# Minibinder replacements against a flavodoxin-like domain-containing protein

The target was a flavodoxin-like domain-containing protein from Sar, possibly a single domain of it.

Target sequence: MTTRIAIIYYSTYGRVAKMAEAVREGAARVPGVRAEIFQLLKDVDGVLLGIPTRFGSMPAQMKAFMDQCGGLWKAGALTGKPAGMFVSTGGLGSGQETTQLTATTFLAHMGMTFVPLGYRTPLLGSTDEVHGGGPWGAGTIAIAGTDGPTQLELDIARVQGESFAEIAKKLAA

Starting binder sequence: SDPDVEYIYLQLFTDGNGDLYAAVYYDDSDGKAKYAYKIIPTDDGYEMKTEEHDPADYEDILNQ

A model of the two together, with the target as the first chain:
């Protein structure tokens, strides 16, 4: 029995995509099956949203995607299924919490169960370097002159991906 | 990695006109999108109307 998790993200350059890769805990090669987005999403067992922050909220592109989820809502296709989030900002204190908090409104309207990262790893408490992330979810801070998320941020994202997958498996059983 | 878990990725992106798309990746991808869909807005989103496009046409955006 295979638990399916959709990772849905917006990325203008690389950073959220790298976080999405770190969140992944995929092992087995599975051939792609052609299917429209509605058909793919109606049967997933969980959703992870990767959200770059725009002025303390999600980008218009993510909201536009959510606006097209009326069919999933009407069918109740995601009701009771777990959802989590991970995030990026351009600086410290620049909206990682508010972006994730405000995105939970979509989860509520779709009837989904929010799965926070919580304090599943002591890495979240590290003061050895500047890093994103918090109990809402993993995060990265796009500091000028850096090439992507730090190793610490990627390690936190892997914990989120692993713990989310464990919960999604239990709920799908 | 957990063999009982399968991931599907939807990378949202826009083209030069601001039209919204989703690129679909599977776990067995070598980092290349398998499909690309233009998401055509409707007032209610009940159908989630899409139009299939060749992901190769968007490599500049997707490979950033």
């Amino acid at each position: 029995m295979t638990t399916r998790i959709a990772i849905i993200y917006y990325s203008t350059y690389g950073r959220v995509a790298k976080m999405a890769e770190a969140v992944r805990e995929g092992a087995a090669r599975v051939p792609g099956v052609r299917a429209e987005i509605f058909q793919l999403l109606k049967d997933v067992d969980g959703v992870l949203l990767g959200i770059p922050t725009r002025f303390g909220s999600m980008p218009a592109q993510m909201k536009a995607f959510m606006d097209q989820c009326g069919g999933l809502w009407k069918a109740g296709a995601l009701t009771g299924k777990p959802a989590g989030m991970f995030v990026s900002t351009g600086g410290l204190g620049s909206g990682q919490e508010t972006t994730q908090l405000t995105a939970t409104t979509f989860l509520a309207h779709m009837g989904m169960t929010f799965v926070p990262l919580g304090y599943r790893t002591p890495l979240l408490g590290s003061t050895d370097e500047v890093h994103g992330g918090g109990p809402w979810g993993a995060g990265t801070i796009a500091i000028a002159g850096t090439d992507g998320p730090t190793q610490l941020e990627l390690d936190i994202a892997r914990v989120q991906g692993e713990s989310f997958a464990e919960i999604a498996k239990k709920l799908a059983a | 990695s957990d063999p009982d878990v399968e991931y599907i990725y939807l990378q949202l992106f826009t083209d030069g006109n601001g039209d919204l798309y989703a690129a679909v990746y599977y776990d067995d991808s070598d980092g290349k999108a398998k499909y690309a869909y233009k998401i055509i807005p409707t007032d209610d989103g009940y159908e989630m109307k899409t139009e299939e496009h060749d992901p190769a046409d968007y490599e500049d955006i997707l490979n950033q």

All structures were predicted, and each effect came from comparing computed interfaces rather than from measurement.

## Design 1: Y9L + Y46E

Tyr9, on the binder's first strand, lay against target Ile7, Tyr9 and Arg24 and hydrogen-bonded to that arginine. Binder loop residue Tyr46 touched target Gly70, Trp73 and Lys74.

The pair was predicted to improve binding and became the current lead. Leu9 kept the same neighbors without the hydrogen bond, while Glu46 traded the ring's packing for a backbone hydrogen bond to target Gly71. Binder Tyr7 gained a bond to the target Gly161 backbone. Neither lost ring appeared essential, though credit could not be divided.

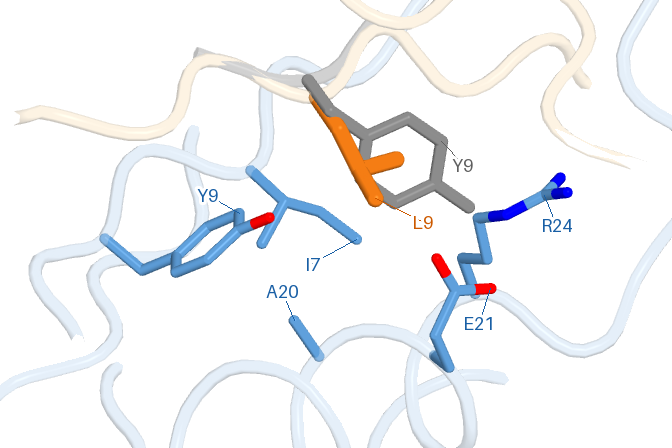
Y9L beside target Ile7, Tyr9 and Arg24, with the old side chain gray, the new one orange and target residues blue. The close-ups each come from a single predicted structure, whose polar contacts are dashed; the text counts only contacts that most of the models share.

## Design 2: D2N + V5I + P41L

Binder Asp2 formed a salt bridge with target Lys169, Val5 contacted target Ala165 and Lys169, and loop residue Pro41 grazed target Gln68.

The replacements were predicted to be neutral and were not kept. Asn2 bonded to the target Gly26 backbone, Ile5 added target Thr3 and Ala28, and Leu41 rested on target Ala64 and Gln68. These additions may have offset losses such as the salt bridge.

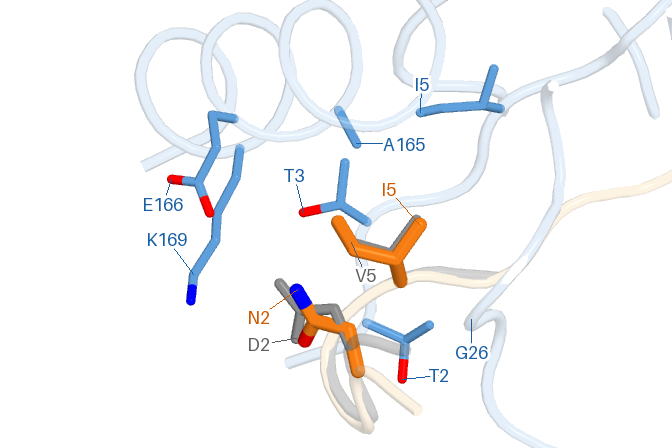
V5I and D2N near target Thr3, Gly26, Ala165 and Lys169.

## Design 3: Y7W + L10Y

On the first strand, Tyr7 touched target Ile5, Ile7 and Arg24 besides bonding to Gly161. Binder Leu10 paired with the backbone of target Ile7 and Tyr9 and leaned on Ile8.

This design was predicted to bind worse and was dropped. Trp7 added target Val23 and Leu48 but lost the hydrogen bond, and Tyr10 spread onto target Ala6, Ile37, Leu40 and Leu41. Despite their wider reach, the larger rings may have fitted poorly between the paired strands and their surroundings.

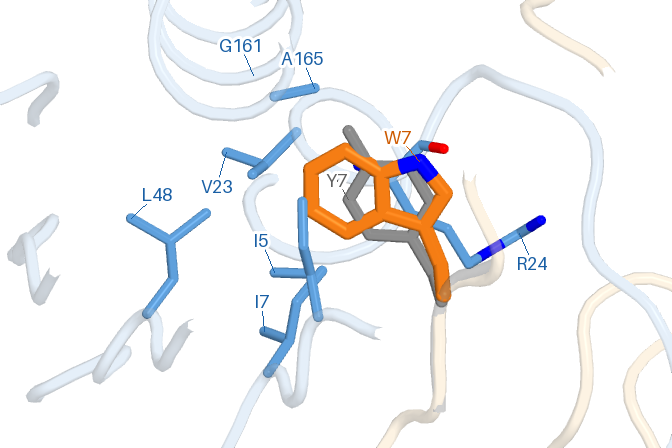
Y7W among target Ile5, Ile7, Val23, Arg24, Leu48 and Gly161.

## Design 4: L20I + E47A

Leu20, on the binder's second strand, met target helix residues Gln61, Ala64 and Phe65. Binder loop residue Glu47 touched target Phe38.

The result was a predicted loss, so the current lead stayed. Ile20 no longer reached Phe65, and Ala47 had no lasting contact. Branching nearer the backbone at 20, shortening at 47, or both probably cost useful packing against the target's rings.

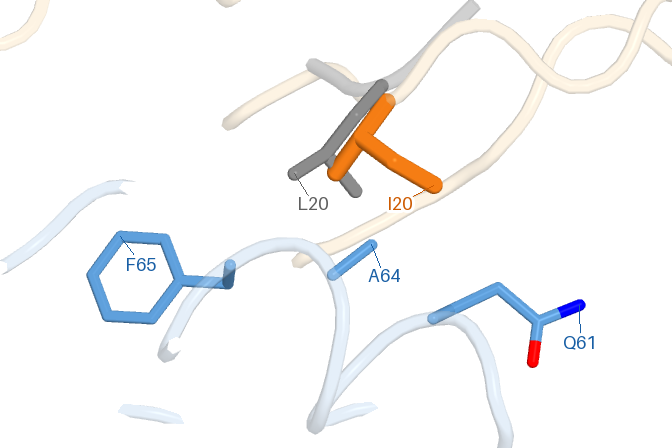
L20I facing target Gln61, Ala64 and Phe65.

## Design 5: L10R + F13Q + E47D

Binder Leu10 sat against target Ile8 within the strand pairing, Phe13 brushed target Tyr10, and Glu47 contacted target Phe38.

The combination was predicted to impair binding severely and was discarded. No reliable bound arrangement emerged, leaving the new contacts unknown. Placing arginine's charge in hydrophobic surroundings was a plausible cause, but was not tested alone.

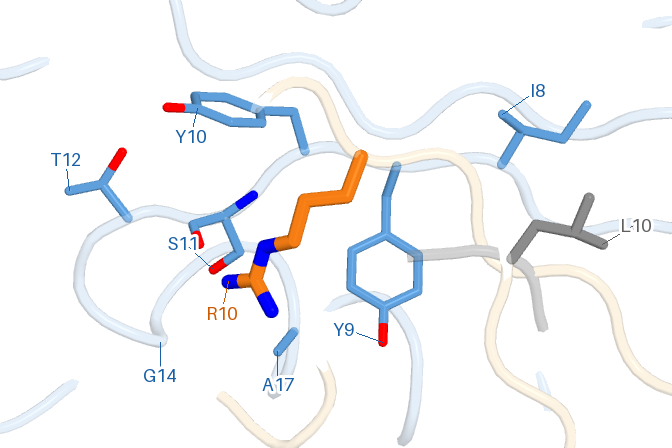
L10R superimposed on the earlier design's pose, near target Ile8, Tyr9 and Tyr10.

## Design 6: L10N + L12M + E52Q

Binder Leu10 and Leu12 both touched target Ile8, with Leu12 also meeting target Tyr9, Met62 and Phe65. Glu52, on the binder's fourth strand, formed a salt bridge with target Arg34.

A large predicted loss ruled this design out. The backbone pairing survived, but Met12 exchanged target Met62 for Tyr10, and Gln52 lost Arg34. A polar amide at 10, altered packing at 12 and the missing charge could each have contributed.

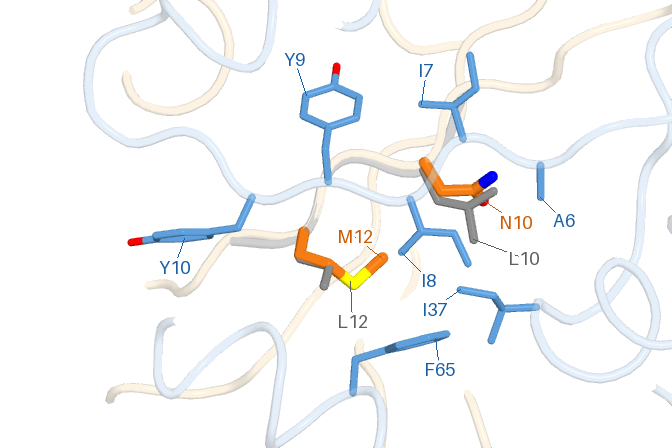
L12M and L10N along target Ile7, Ile8, Tyr9, Tyr10 and Phe65.

## Design 7: Y7L + Q11F

Binder Tyr7 lay on target Ile5, Ile7 and Arg24 and bonded to Gly161. Further along the strand, Gln11 touched target Tyr9.

The pair was computed to be unfavorable and was set aside. Leu7 gained target Ala27 but lost Ile7 and the hydrogen bond, while Phe11 added target Ser11. Leucine may have filled the site less well than a flat ring, although Phe11 could also have been responsible.

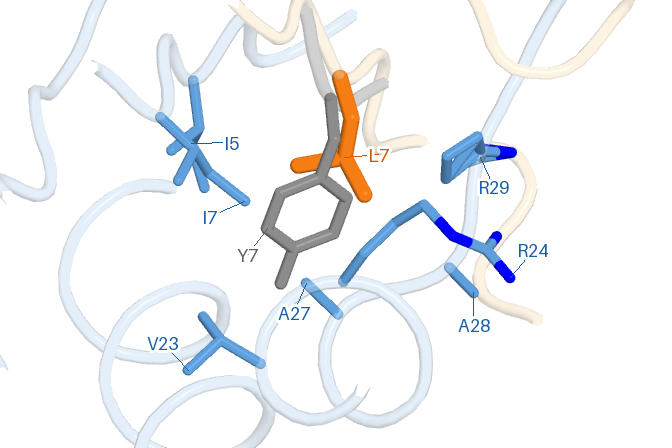
Y7L near target Ile5, Ile7, Arg24 and Ala27.

## Design 8: Y26R + Y37R + E47D

Binder loop residues Tyr26 and Glu47 touched target Leu40 and Phe38, respectively. Tyr37, on the binder's third strand, lay on target Ile37 and bonded to the Ala35 backbone.

These replacements were predicted to be deleterious and were not adopted. Arg26 only skimmed target Arg24 and Val30, Arg37 swapped its hydrogen bond for a salt bridge with target Glu36, and Asp47 kept Phe38. The new charge pair apparently did not compensate for the other changes.

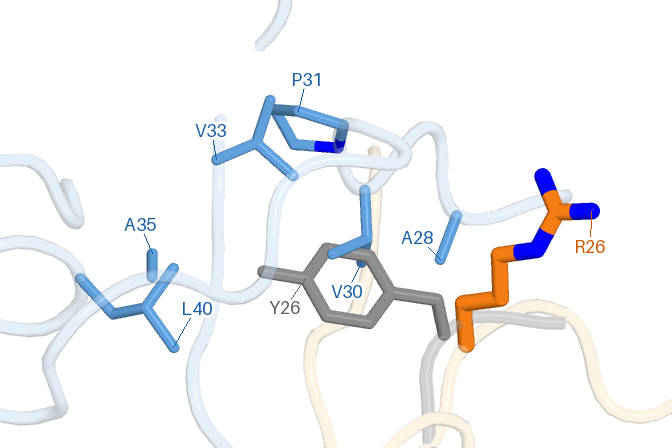
Y26R with target Val30, Val33, Ala35 and Leu40.

## Design 9: Y26V + D28Y

Within one binder loop, Tyr26 contacted target Leu40 and Asp28 just reached target Arg24.

Predicted binding was essentially unchanged, and the current lead stood. Val26 met target Val30, while Tyr28 lay against target Glu21 and Arg24 and hydrogen-bonded to the glutamate. The loop seemed able to trade one set of contacts for another.

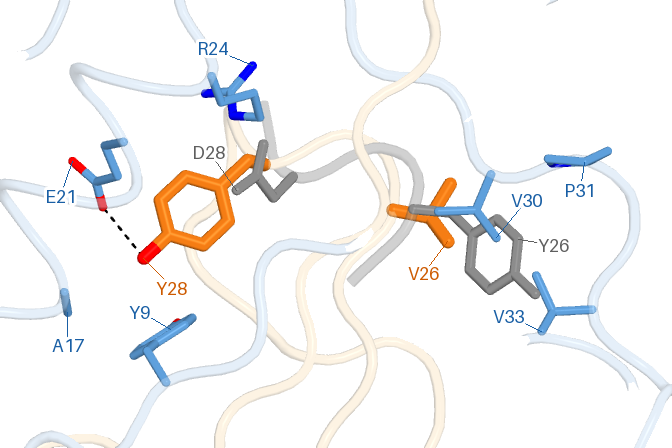
Y26V and D28Y near target Glu21, Arg24 and Val30.

## Design 10: L10S + E52L

Binder Leu10 rested on target Ile8, and Glu52 paired its charge with target Arg34.

The design was predicted to bind worse and was rejected. Ser10 retained the backbone bonds and Ile8, but Leu52 found no stable partner, and binder Ile39 lost target Phe65. As in design 6, a polar residue at 10 coincided with a broken salt bridge, so either could have mattered.

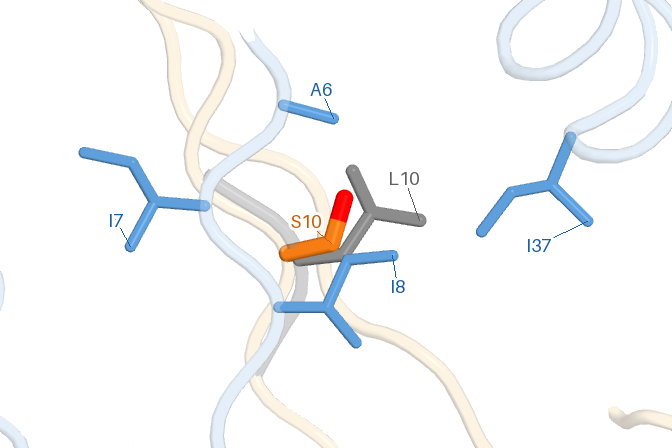
L10S beside target Ala6, Ile7, Ile8 and Ile37.

## Design 11: L9Y + A36L + E46Y

Binder Leu9 touched target Ile7, Tyr9 and Arg24, and Glu46 bonded to target Gly71. Ala36, on the binder's third strand, had no persistent target contact.

The set was computed to be unfavorable and was not retained. Both restored tyrosines recovered their original contacts, Leu36 stayed off the target, and binder Tyr7 lost its bond to target Gly161. Mirroring design 1, this suggested that one or both tyrosines were less suitable, though an effect of Leu36 on the fold remained possible.

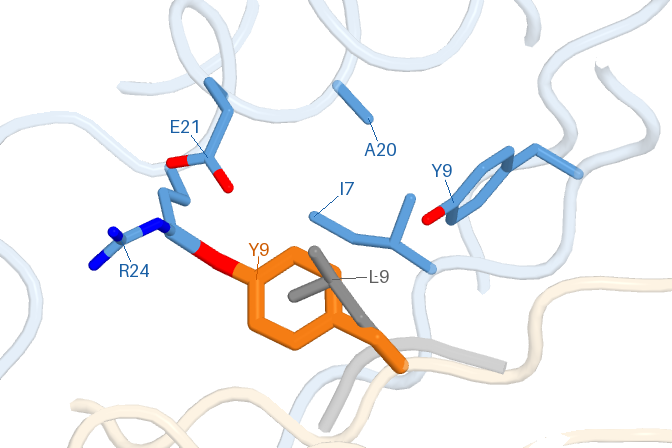
L9Y against target Ile7, Tyr9 and Arg24.

## Design 12: S1D + T14I

The binder's terminal Ser1 touched target Gly26, and Thr14 on the first strand grazed target Gln61.

A predicted loss left the current lead in place. Asp1 made only faint contact with target Gly26 and Ala27. Ile14 settled against Gln61 while binder Leu20 lost it, hinting at competition, but the contacts gave no clear explanation.

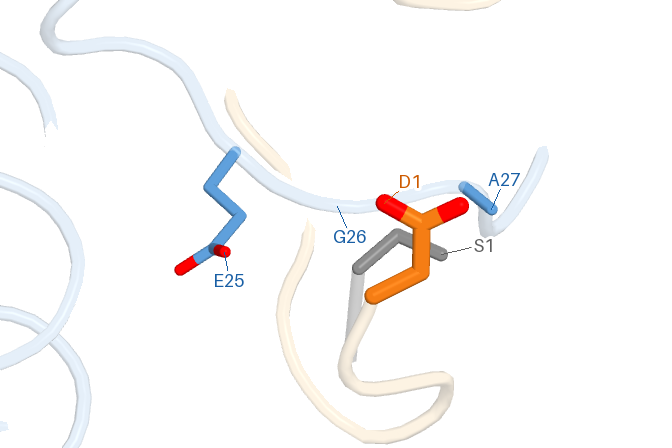
S1D near target Glu25, Gly26 and Ala27.

## Design 13: D2N + V5I + D27P

Binder Asp2 formed its salt bridge with target Lys169, Val5 met target Ala165 and Lys169, and loop residue Asp27 touched target Val30.

The trio was predicted to be beneficial and became the current lead. Asn2 gave up the salt bridge and, like Ile5, bonded to the target Ala28 backbone. Ile5 also added target Thr3 and Ala27, and Pro27 lay on target Arg29. Because D2N + V5I had brought no gain alongside P41L, proline may have helped by restraining its loop, though it was never tried alone.

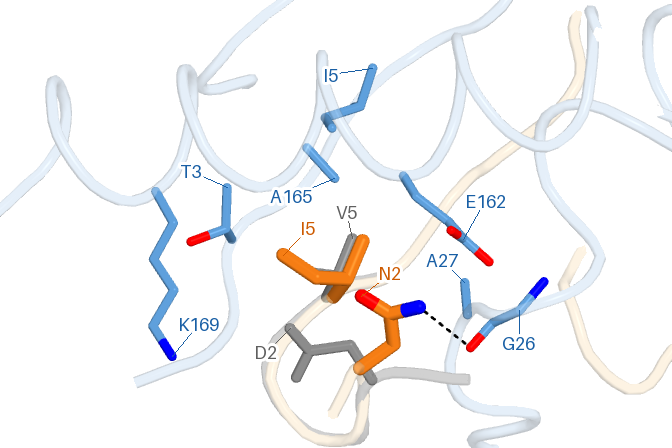
V5I and D2N among target Thr3, Ala27, Ala165 and Lys169.

## Design 14: K34D + P41L

Lys34, on the binder's third strand, made no consistent target contact, and Pro41 only brushed target Gln68.

A predicted gain made this the current lead. Asp34 also stayed off the target, while Leu41 covered target Ala64 and Gln68, and binder Asp28 gained a backbone bond to target Val30. Leucine's longer reach plausibly suited the helix, but the same contacts had brought no net gain in design 2, so the charge reversal or the changed background may have mattered.

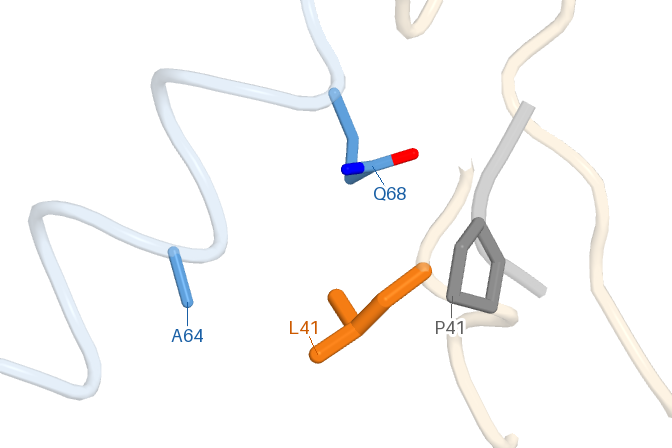
P41L beside target Ala64 and Gln68.

## Design 15: L12M + A22M

Binder Leu12 nestled among target Ile8, Tyr9, Tyr10, Met62 and Phe65. Ala22, on the binder's second strand, scarcely reached target Ile37.

The pair was computed to be strongly unfavorable and was dropped. Met12 lost Ile8, and Met22 reached Ile37 and Phe65. Binder Leu20 lost target Ala64, and binder Ile39 lost target Phe65 and Gln68, suggesting that added bulk displaced neighbors from the helix. L12M had also featured in the large loss of design 6, again with other replacements.

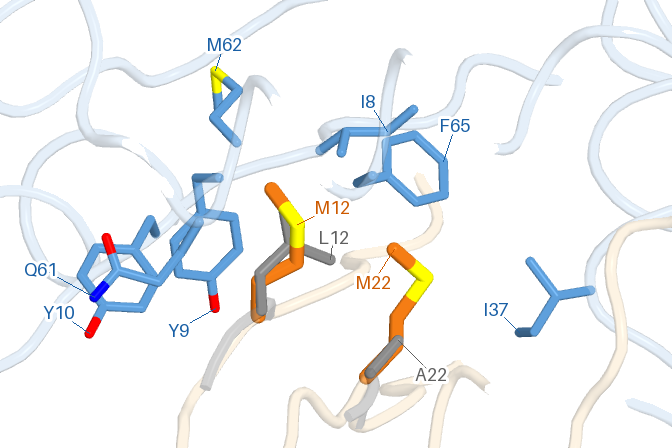
L12M and A22M among target Ile8, Ile37, Met62 and Phe65.

## Design 16: Y7H + Y35D

Binder Tyr7 now touched target Ile5, Ile7, Val23, Arg24, Ala27 and Leu48, with hydrogen bonds to Arg24 and Gly161. Tyr35, on the binder's third strand, lay on target Arg34.

The replacements were predicted to be neutral and were not carried forward. His7 kept only Ile5, Ile7 and Arg24, and Asp35 held no contact. A smaller ring apparently sufficed, and the Gly161 bond seemed dispensable.

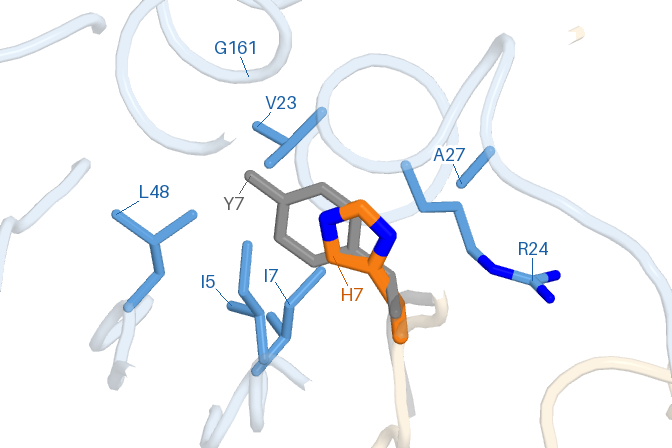
Y7H among target Ile5, Ile7, Arg24 and Gly161.

## Final design: D2N + V5I + Y9L + D27P + K34D + P41L + Y46E

Design 14 was the best overall. It was predicted to bind far better than the starting binder, with a confidently modelled interface.

Final binder sequence: SNPDIEYILLQLFTDGNGDLYAAVYYPDSDGKADYAYKIILTDDGEEMKTEEHDPADYEDILNQ

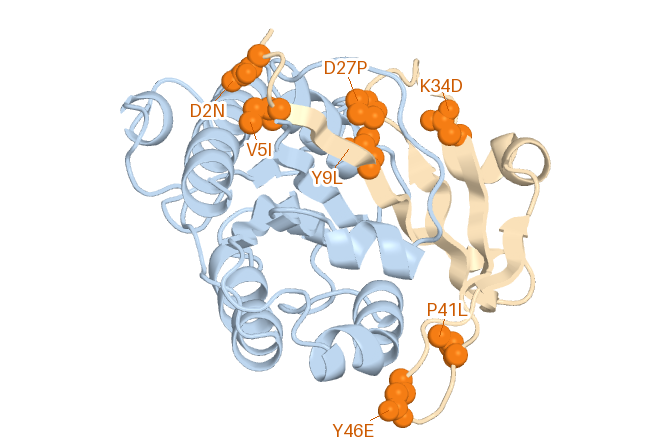
The final complex, with the target pale blue, the binder pale orange and side chains that differ from the start as orange spheres.

## What the predictions favored

The interface centered on the binder's first strand, paired through its backbone with target Thr3, Ile5, Ile7 and Tyr9. Along it, the predictions favored a modest ring at 7, tyrosine or histidine, and leucines at 9, 10 and 12 against largely hydrophobic neighbors.

Binder Leu20, Ile39, Leu41 and Met48 supplied hydrophobic cover for the target helix around Ala64, Phe65 and Gln68. At the edges, binder Asp4, Glu6, Glu46 and Glu52 matched target Lys169, Arg4, Lys74 and Arg34, respectively. Binder Asn2, Ile5 and Pro27 were favored together beside the target loop from Gly26 to Val30.

The predictions disfavored designs with charged, polar or aromatic residues at binder position 10, methionines at 12 and 22, or no acid at 52. All these preferences were inferred from combined replacements. Extra contacts alone did not guarantee better predicted binding, especially when existing packing was lost.